The starting design is a nanobody modelled against a bacterial addiction module toxin. Its three binding loops, CDR1 to CDR3, cover a hydrophobic patch, the start of an early helix and the target's C-terminal tail. Every structure and outcome here is a computer prediction, with nothing measured in a lab.

Target sequence: MYQVKFTSAFKKSYKRIKKRGLEMALLDEVIEKLRLGQTLEEKYRDHELKGNFVGFRECHIKPDWLLIYLIEDDILTLTLADTGSHADLFKM

Starting nanobody: QVQLQESGGGLVQAGGSLRLSCAASGNTLNLPKMGWYRQAPGKEREFVAGIDFDRTLYADSVKGRFTISRDNAKNTVYLQMNSLKPEDTAVYYCAADDLETAKTYWGQGTQVTVSS

Folding the sequences together gives this model.
Amino acid sequence: MYQVKFTSAFKKSYKRIKKRGLEMALLDEVIEKLRLGQTLEEKYRDHELKGNFVGFRECHIKPDWLLIYLIEDDILTLTLADTGSHADLFKM
Amino acid sequence: QVQLQESGGGLVQAGGSLRLSCAASGNTLNLPKMGWYRQAPGKEREFVAGIDFDRTLYADSVKGRFTISRDNAKNTVYLQMNSLKPEDTAVYYCAADDLETAKTYWGQGTQVTVSS
Repeated sequence: MYQVKFTSAFKKSYKRIKKRGLEMALLDEVIEKLRLGQTLEEKYRDHELKGNFVGFRECHIKPDWLLIYLIEDDILTLTLADTGSHADLFKM
Repeated sequence: QVQLQESGGGLVQAGGSLRLSCAASGNTLNLPKMGWYRQAPGKEREFVAGIDFDRTLYADSVKGRFTISRDNAKNTVYLQMNSLKPEDTAVYYCAADDLETAKTYWGQGTQVTVSS
């Protein structure tokens, strides 16, 4: 349904959480649902992020495991922006 | 390329307040994550506060005293520092992460000195 694009931030974060031993199949399952245009189940607590970055959304793979993404319907593109715990996402 | 410029530092007595500003210029379209770090002499740089899209996070030592906010129209992040303590004395650095490149930009820092 959508073409999947990865930011450099997502690629770094993906590698980090994979080394940490998190169950990557859980993340991959959610990504596939989003790629197919499916509505995420309530347990993922999917919601829009506010501010200047219009269209960005956040969902929860687990309570402290976030996926930040953007869907651009006009170009049929799903951008995976970042992933990780709340603490991981604030680290610079 | 992105440049960050901090301002608002200075000398203040304990219990006082300061407001720091960090203006971002250049290619700022991919900077959802911005924040403040500080470094006292002889210590490691430590996280103070961050804003990531519409979420904020604070170090435990500043919760309830410091507030981070952002003016998206001006690409400027603010740190309101209240009830300042001598242990808040440090050079405060603004930082921003470029979402697309994963590059982190740092400002030059602004000195905050809290006298007892």

Numbering runs sequentially along each chain and follows no antibody scheme. Binder Phe53 rests on the patch, formed by target Leu49, Phe53, Phe56 and Ile68. Binder Lys33 meets the tail, while the backbone of binder Glu100 hydrogen-bonds to target Ser8 in the helix.

## L31G, D52V and F53W

In the binder, Leu31 grazes target Phe53, Asp52 leans on target Phe90, and Phe53 covers the patch. What do L31G, D52V and F53W do together?

The candidate is computed to be unfavorable and is dropped. No reliable pose emerges. Tryptophan may be too bulky for the patch, but any of the three changes could be responsible.

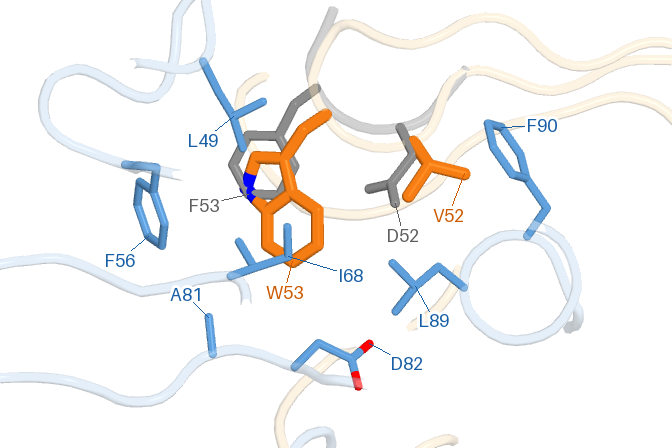
F53W and D52V overlaid on the baseline pose near target Phe56, Ile68 and Phe90, with old side chains gray, new ones orange and target residues blue. Only one of the repeated predictions is pictured each time, with dashes for its possible hydrogen bonds; a bond that most other predictions lack is treated as absent in the text.

## R55N

Binder Arg55, in CDR2, forms a salt bridge with target Glu58. How does the shorter, neutral side chain of R55N fare?

This change is computed to be favorable and sets a new baseline. Asn55 hydrogen-bonds to Glu58 and touches target His86, while binder Leu99 gains a backbone hydrogen bond with target Ala9. A compact residue may let the loops settle closer.

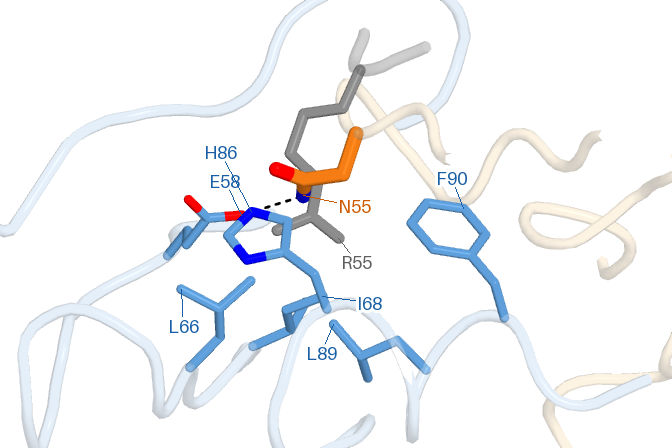
R55N beside target Glu58, His86 and Phe90.

## I51L, D54S and D97F

In CDR2, Ile51 skims target Phe90, and Asp54 touches target Leu49 and hydrogen-bonds to the backbone of target Lys50. Asp97 in CDR3 has no lasting contact. What follows from I51L, D54S and D97F?

The trio is computed to be favorable, and all three carry forward. Phe97 lies against target Ala9 and Met92, Ser54 only touches Lys50, and Leu51 remains marginal. The new hydrophobic contact plausibly helps, though this candidate cannot separate the changes.

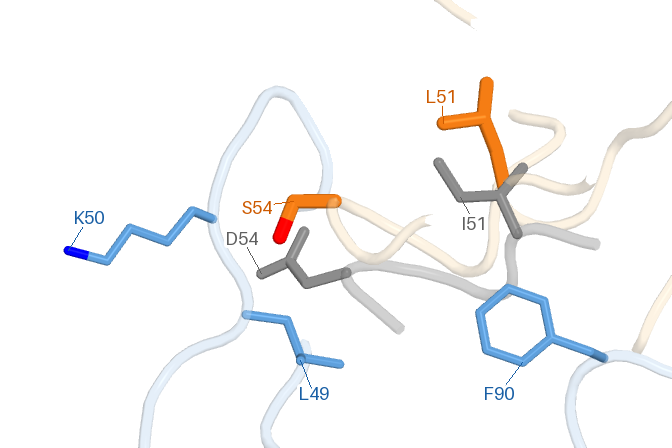
D54S and I51L with target Leu49, Lys50 and Phe90.

## F53H, S54L and L99I

Binder Phe53 occupies the patch, with its neighbor Ser54 on target Lys50. In CDR3, Leu99 hydrogen-bonds through its backbone to target Thr7 and Ala9. How do F53H, S54L and L99I compare?

They are computed to be strongly unfavorable, so the baseline stands. The binder has no dependable placement. Histidine, smaller and more polar than phenylalanine, may suit the patch poorly, but it is one of three suspects.

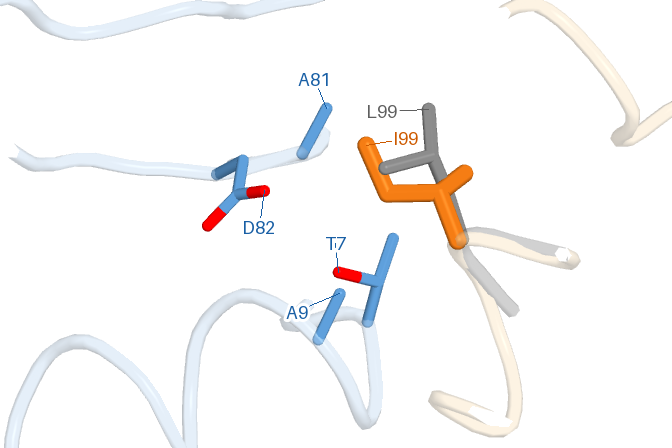
L99I overlaid on the baseline pose near target Thr7, Ala9 and Asp82.

## G50I and D52N

Gly50 in CDR2 hardly reaches target Phe90, which binder Asp52 rests against. What happens when G50I adds a side chain and D52N removes a charge?

Computed to be favorable, the pair joins the baseline. Ile50 contacts target Phe90 and Met92, and Asn52 keeps Phe90 while hydrogen-bonding to the backbone of target Leu89. The tail appears to welcome both hydrophobic cover and a hydrogen-bond donor.

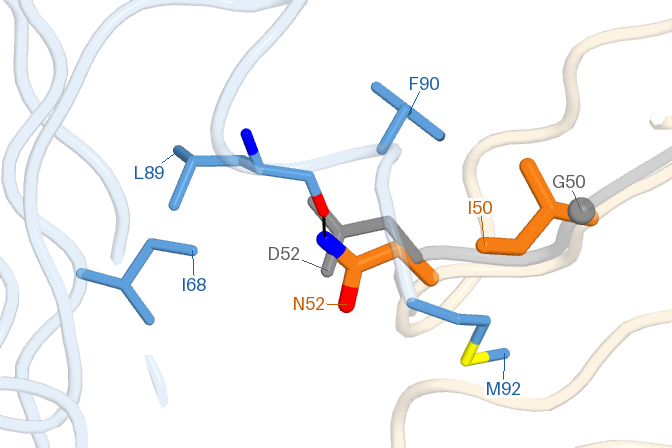
D52N and G50I with target Leu89, Phe90 and Met92.

## F53R, A95I and L99I

Binder Phe53 still covers the patch, while in CDR3 Ala95 touches target Met92 and Leu99 pairs its backbone with target Ala9. What comes of F53R, A95I and L99I?

The result is computed to be highly unfavorable and is discarded. Without a trustworthy pose the cause is uncertain, although burying arginine's charge among hydrophobic residues would probably be costly.

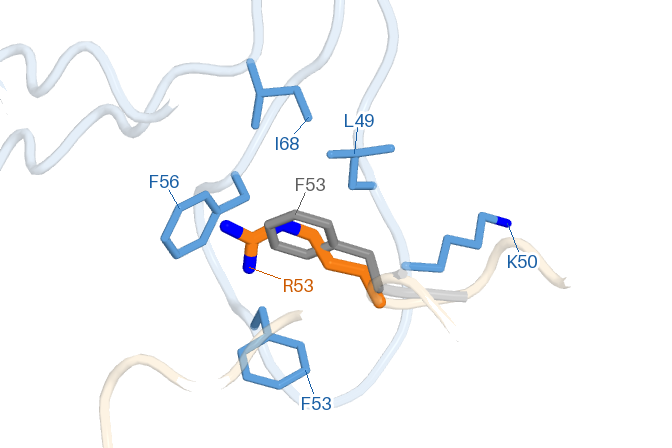
F53R overlaid on the baseline pose among target Leu49, Phe53, Phe56 and Ile68.

## L31W, F53M and S54D

Binder Leu31 brushes the patch that binder Phe53 fills, and Ser54 in CDR2 meets target Lys50. Where do L31W, F53M and S54D lead?

This set is computed to be strongly unfavorable, leaving the baseline in place. Met53 reaches three patch residues but misses target Ile68, Trp31 finds no stable partner, and Asp54 still touches Lys50. Flexible methionine may fill the patch less well than a flat ring, though its effect is not isolated.

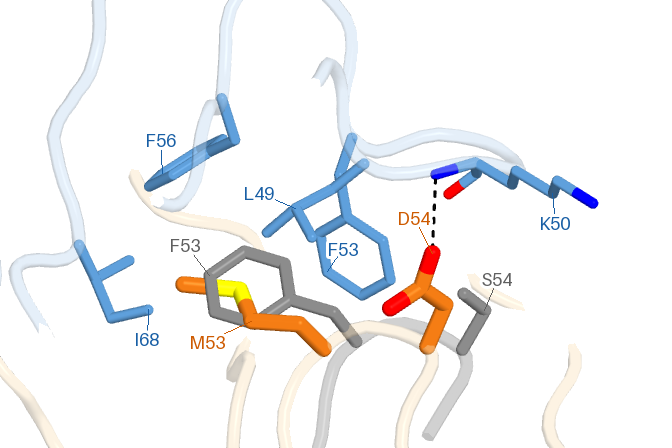
F53M and S54D with target Lys50, Phe53, Phe56 and Ile68.

## N55D

Binder Asn55 now rests on target Phe90. What does N55D, similar in shape but negative, do?

It is computed to be favorable and is kept. Asp55 stays on Phe90 and lies near target Glu58, where like charges would ordinarily repel. The contacts do not explain the gain.

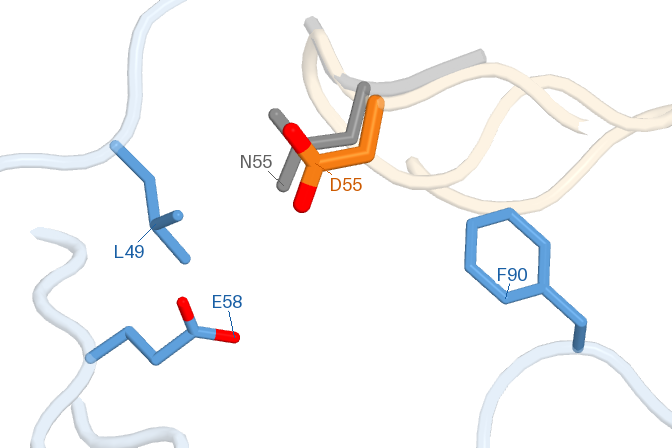
N55D near target Leu49, Glu58 and Phe90.

## L31F, N52I and A102T

Binder Leu31 grazes the patch, binder Asn52 bonds to the target Leu89 backbone, and Ala102 in CDR3 nestles against target Ser8, Ala9 and Lys12. How do L31F, N52I and A102T turn out?

The combination is computed to be very unfavorable and is set aside. No convincing pose is found. Isoleucine cannot make asparagine's side-chain hydrogen bond and threonine might crowd the helix, but neither cause is established.

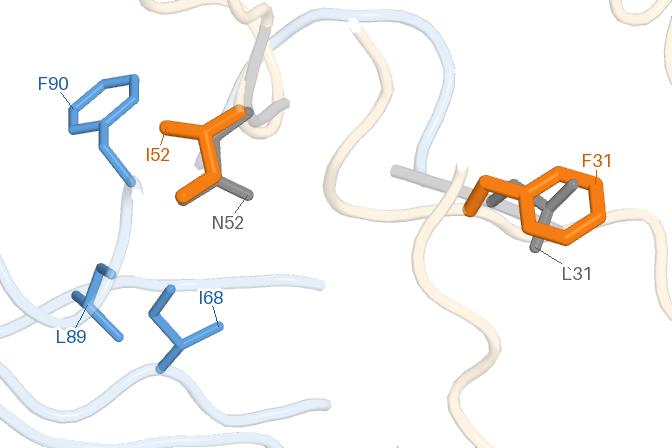
N52I and L31F overlaid on the baseline pose, with target Ile68, Leu89 and Phe90.

## N52D

Binder Asn52 touches target Phe90 as well as bonding to target Leu89. What if N52D alone restores the starting residue?

The reversal is computed to be strongly unfavorable, so asparagine stays. Asp52 holds no consistent contact with the target. The likely reason is that an amide can donate a hydrogen bond to a backbone carbonyl, whereas a charged carboxylate cannot and is costly to remove from water.

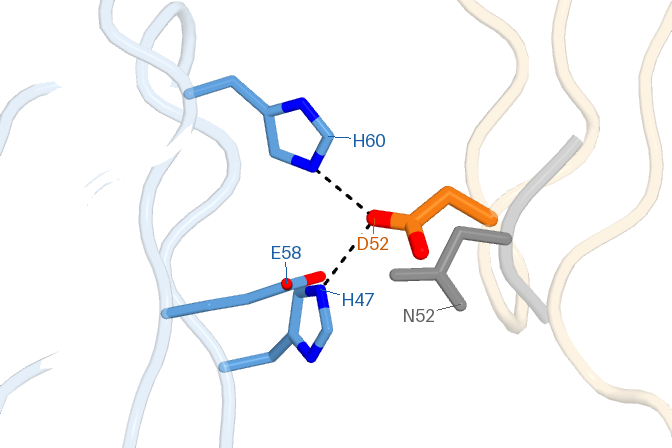
N52D with the old binder overlaid on the new pose, near target His47, Glu58 and His60.

## D55G, L99Y and T101N

Binder Asp55 sits on target Phe90. In CDR3, Leu99 meets target Thr7, Ala9 and Asp82, and Thr101 skims target Ser8. What is the effect of D55G, L99Y and T101N?

Together they are computed to be highly unfavorable, and none is retained. The pose is too uncertain to interpret. Tyrosine might overfill its space, or glycine might loosen CDR2.

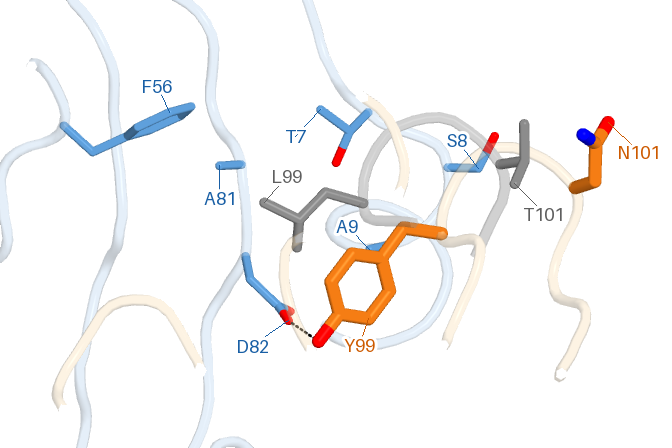
L99Y and T101N with target Thr7, Ser8, Ala9 and Asp82.

## N30Y, I50V and E100N

Asn30 in CDR1 touches target Phe53, binder Ile50 contacts target Phe90 and Met92, and binder Glu100 bonds through its backbone to target Ser8. How does a candidate with N30Y, I50V and E100N do?

It is computed to be favorable and becomes the baseline. Tyr30 spans target Thr7, Phe56 and Leu70, while Val50 and Asn100 preserve their predecessors' contacts. Wider aromatic coverage is a plausible reason, though tyrosine is not tested alone.

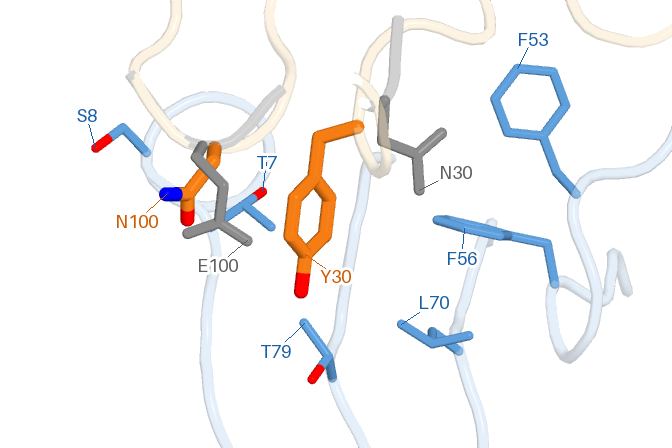
N30Y and E100N with target Thr7, Ser8, Phe56 and Leu70.

## F97D

Binder Phe97 bridges target Ala9 and Met92. What happens when F97D brings back aspartate?

The change is computed to be strongly unfavorable, and phenylalanine remains. Asp97 keeps Met92 but loses Ala9, and binder Ala102 parts from target Lys12. This single change suggests that a large nonpolar side chain between helix and tail supports the interface.

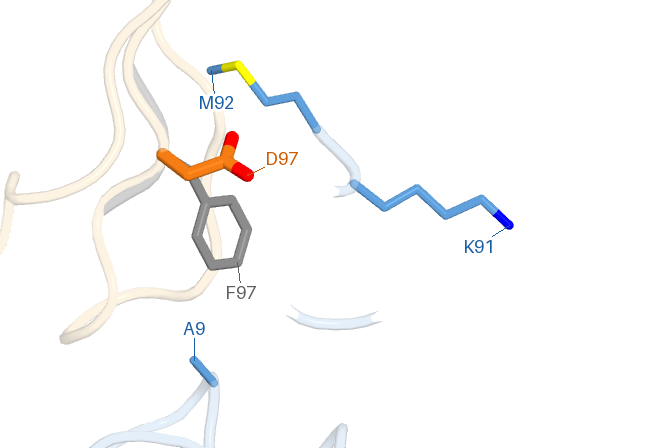
F97D beside target Ala9, Lys91 and Met92.

## K33Y, F53I and S54T

Lys33 in CDR1 hydrogen-bonds to the backbone of target Leu89 and Lys91. In CDR2, Phe53 fills the patch and Ser54 touches target Lys50. What do K33Y, F53I and S54T bring?

Computed to be very unfavorable, this candidate is dropped. It yields no dependable pose. Losing lysine's bonds to the tail, the ring on the patch, or both could account for it.

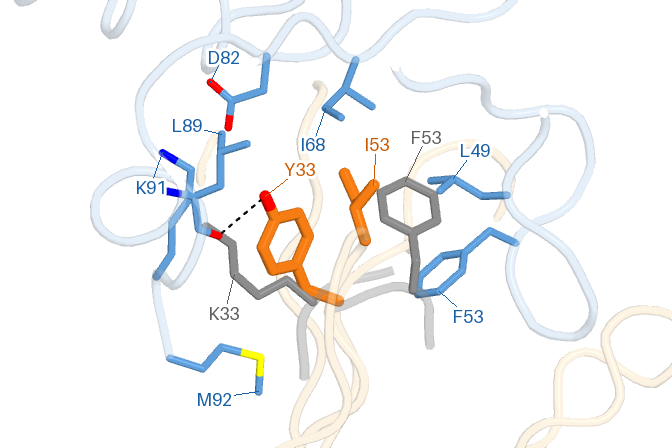
K33Y and F53I with target Phe53, Ile68, Leu89 and Lys91.

## L99I

Binder Leu99 lies against target Ala9 and Asp82, with backbone hydrogen bonds to target Thr7 and Ala9. How does L99I, a swap of isomers, fare alone?

It is computed to be unfavorable, so leucine stays. Ile99 keeps both bonds but leans on target Phe56 instead, and binder Tyr30 loses target Thr7 and Leu70. Branching nearer the backbone may disturb how neighboring loops share this surface.

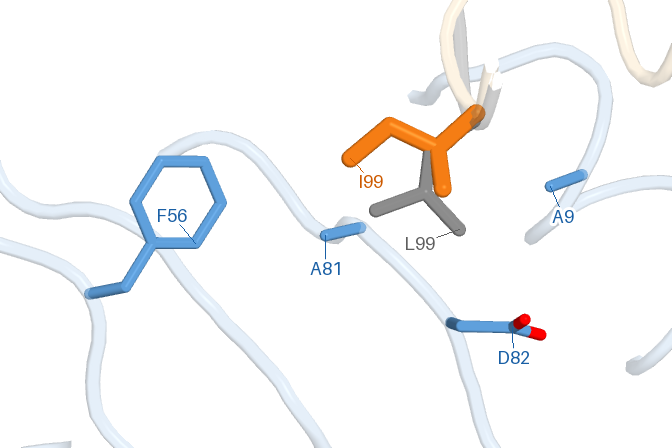
L99I among target Ala9, Phe56, Ala81 and Asp82.

## D55T and A95G

Binder Asp55 contacts target Phe90, while binder Ala95 now only brushes target Met92. What results from D55T and A95G?

The pair is computed to be highly unfavorable and is not carried forward. Thr55 and Gly95 make the same contacts as before, which leaves the loss unexplained. Glycine might make the base of CDR3 too flexible.

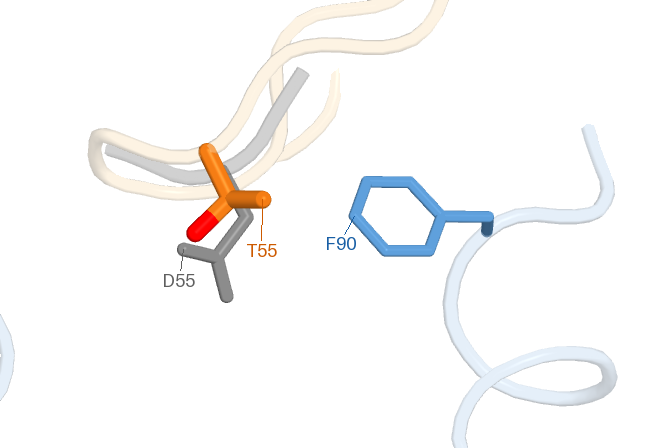
D55T next to target Phe90.

## T28D

Thr28 in CDR1 makes only glancing contact with target Phe53. What does T28D do at this edge?

The change is computed to be unfavorable, and the baseline holds. Asp28 has no lasting target contact, and nearby binder Tyr30 loses target Thr7 and Leu70. The cost may be indirect, through a shift in CDR1.

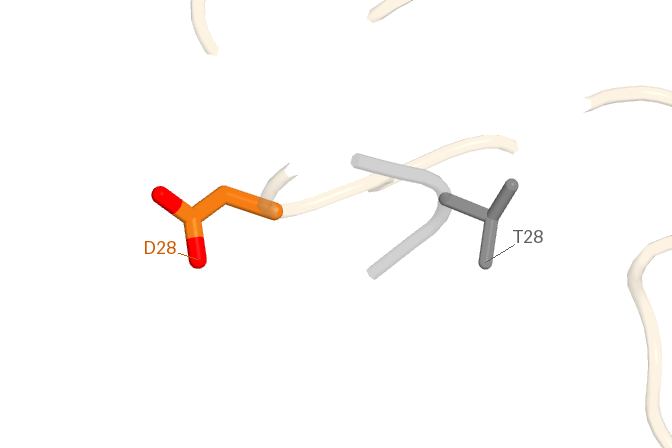
T28D with the old binder overlaid on the new pose and no target residue close enough to draw.

## The design and its target

The best design overall is the baseline set by N30Y, I50V and E100N. It differs from the start by N30Y, G50V, I51L, D52N, D54S, R55D, D97F and E100N, and is computed to be far more favorable, with a confidently predicted interface.

Final nanobody: QVQLQESGGGLVQAGGSLRLSCAASGNTLYLPKMGWYRQAPGKEREFVAVLNFSDTLYADSVKGRFTISRDNAKNTVYLQMNSLKPEDTAVYYCAAFDLNTAKTYWGQGTQVTVSS

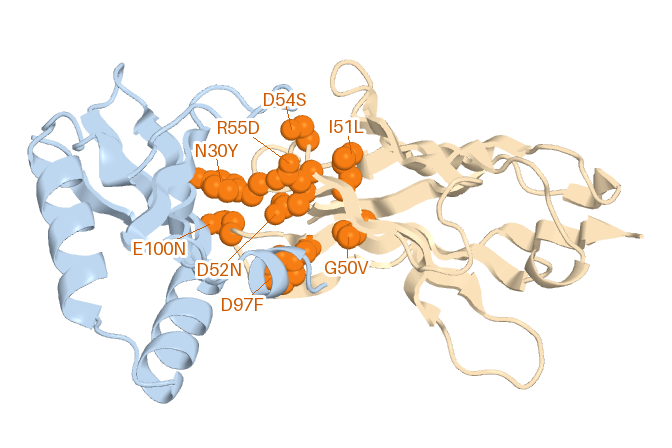
The whole final complex, with the target pale blue, the binder pale orange and side chains that differ from the start as orange spheres.

The predictions favor aromatic binder residues on the target's hydrophobic surfaces: Phe53 on the patch, Tyr30 beside it, and Phe97 between helix and tail. Along the tail they favor hydrogen-bond donors, binder Lys33 and Asn52, with a nonpolar side chain at position 50. At the helix, they favor backbone bonds from binder Leu99 and Asn100, with small Ala102 alongside. Single changes give the clearest support for binder Asn52, Phe97, Leu99 and Asp55, although the preference for that aspartate is unexplained.

The predictions argue against aspartate at binder positions 28, 52 and 97, arginine at 55 and isoleucine at 99. Every candidate that replaces binder Phe53 also fares worse, always alongside other changes, so keeping that ring is the cautious choice.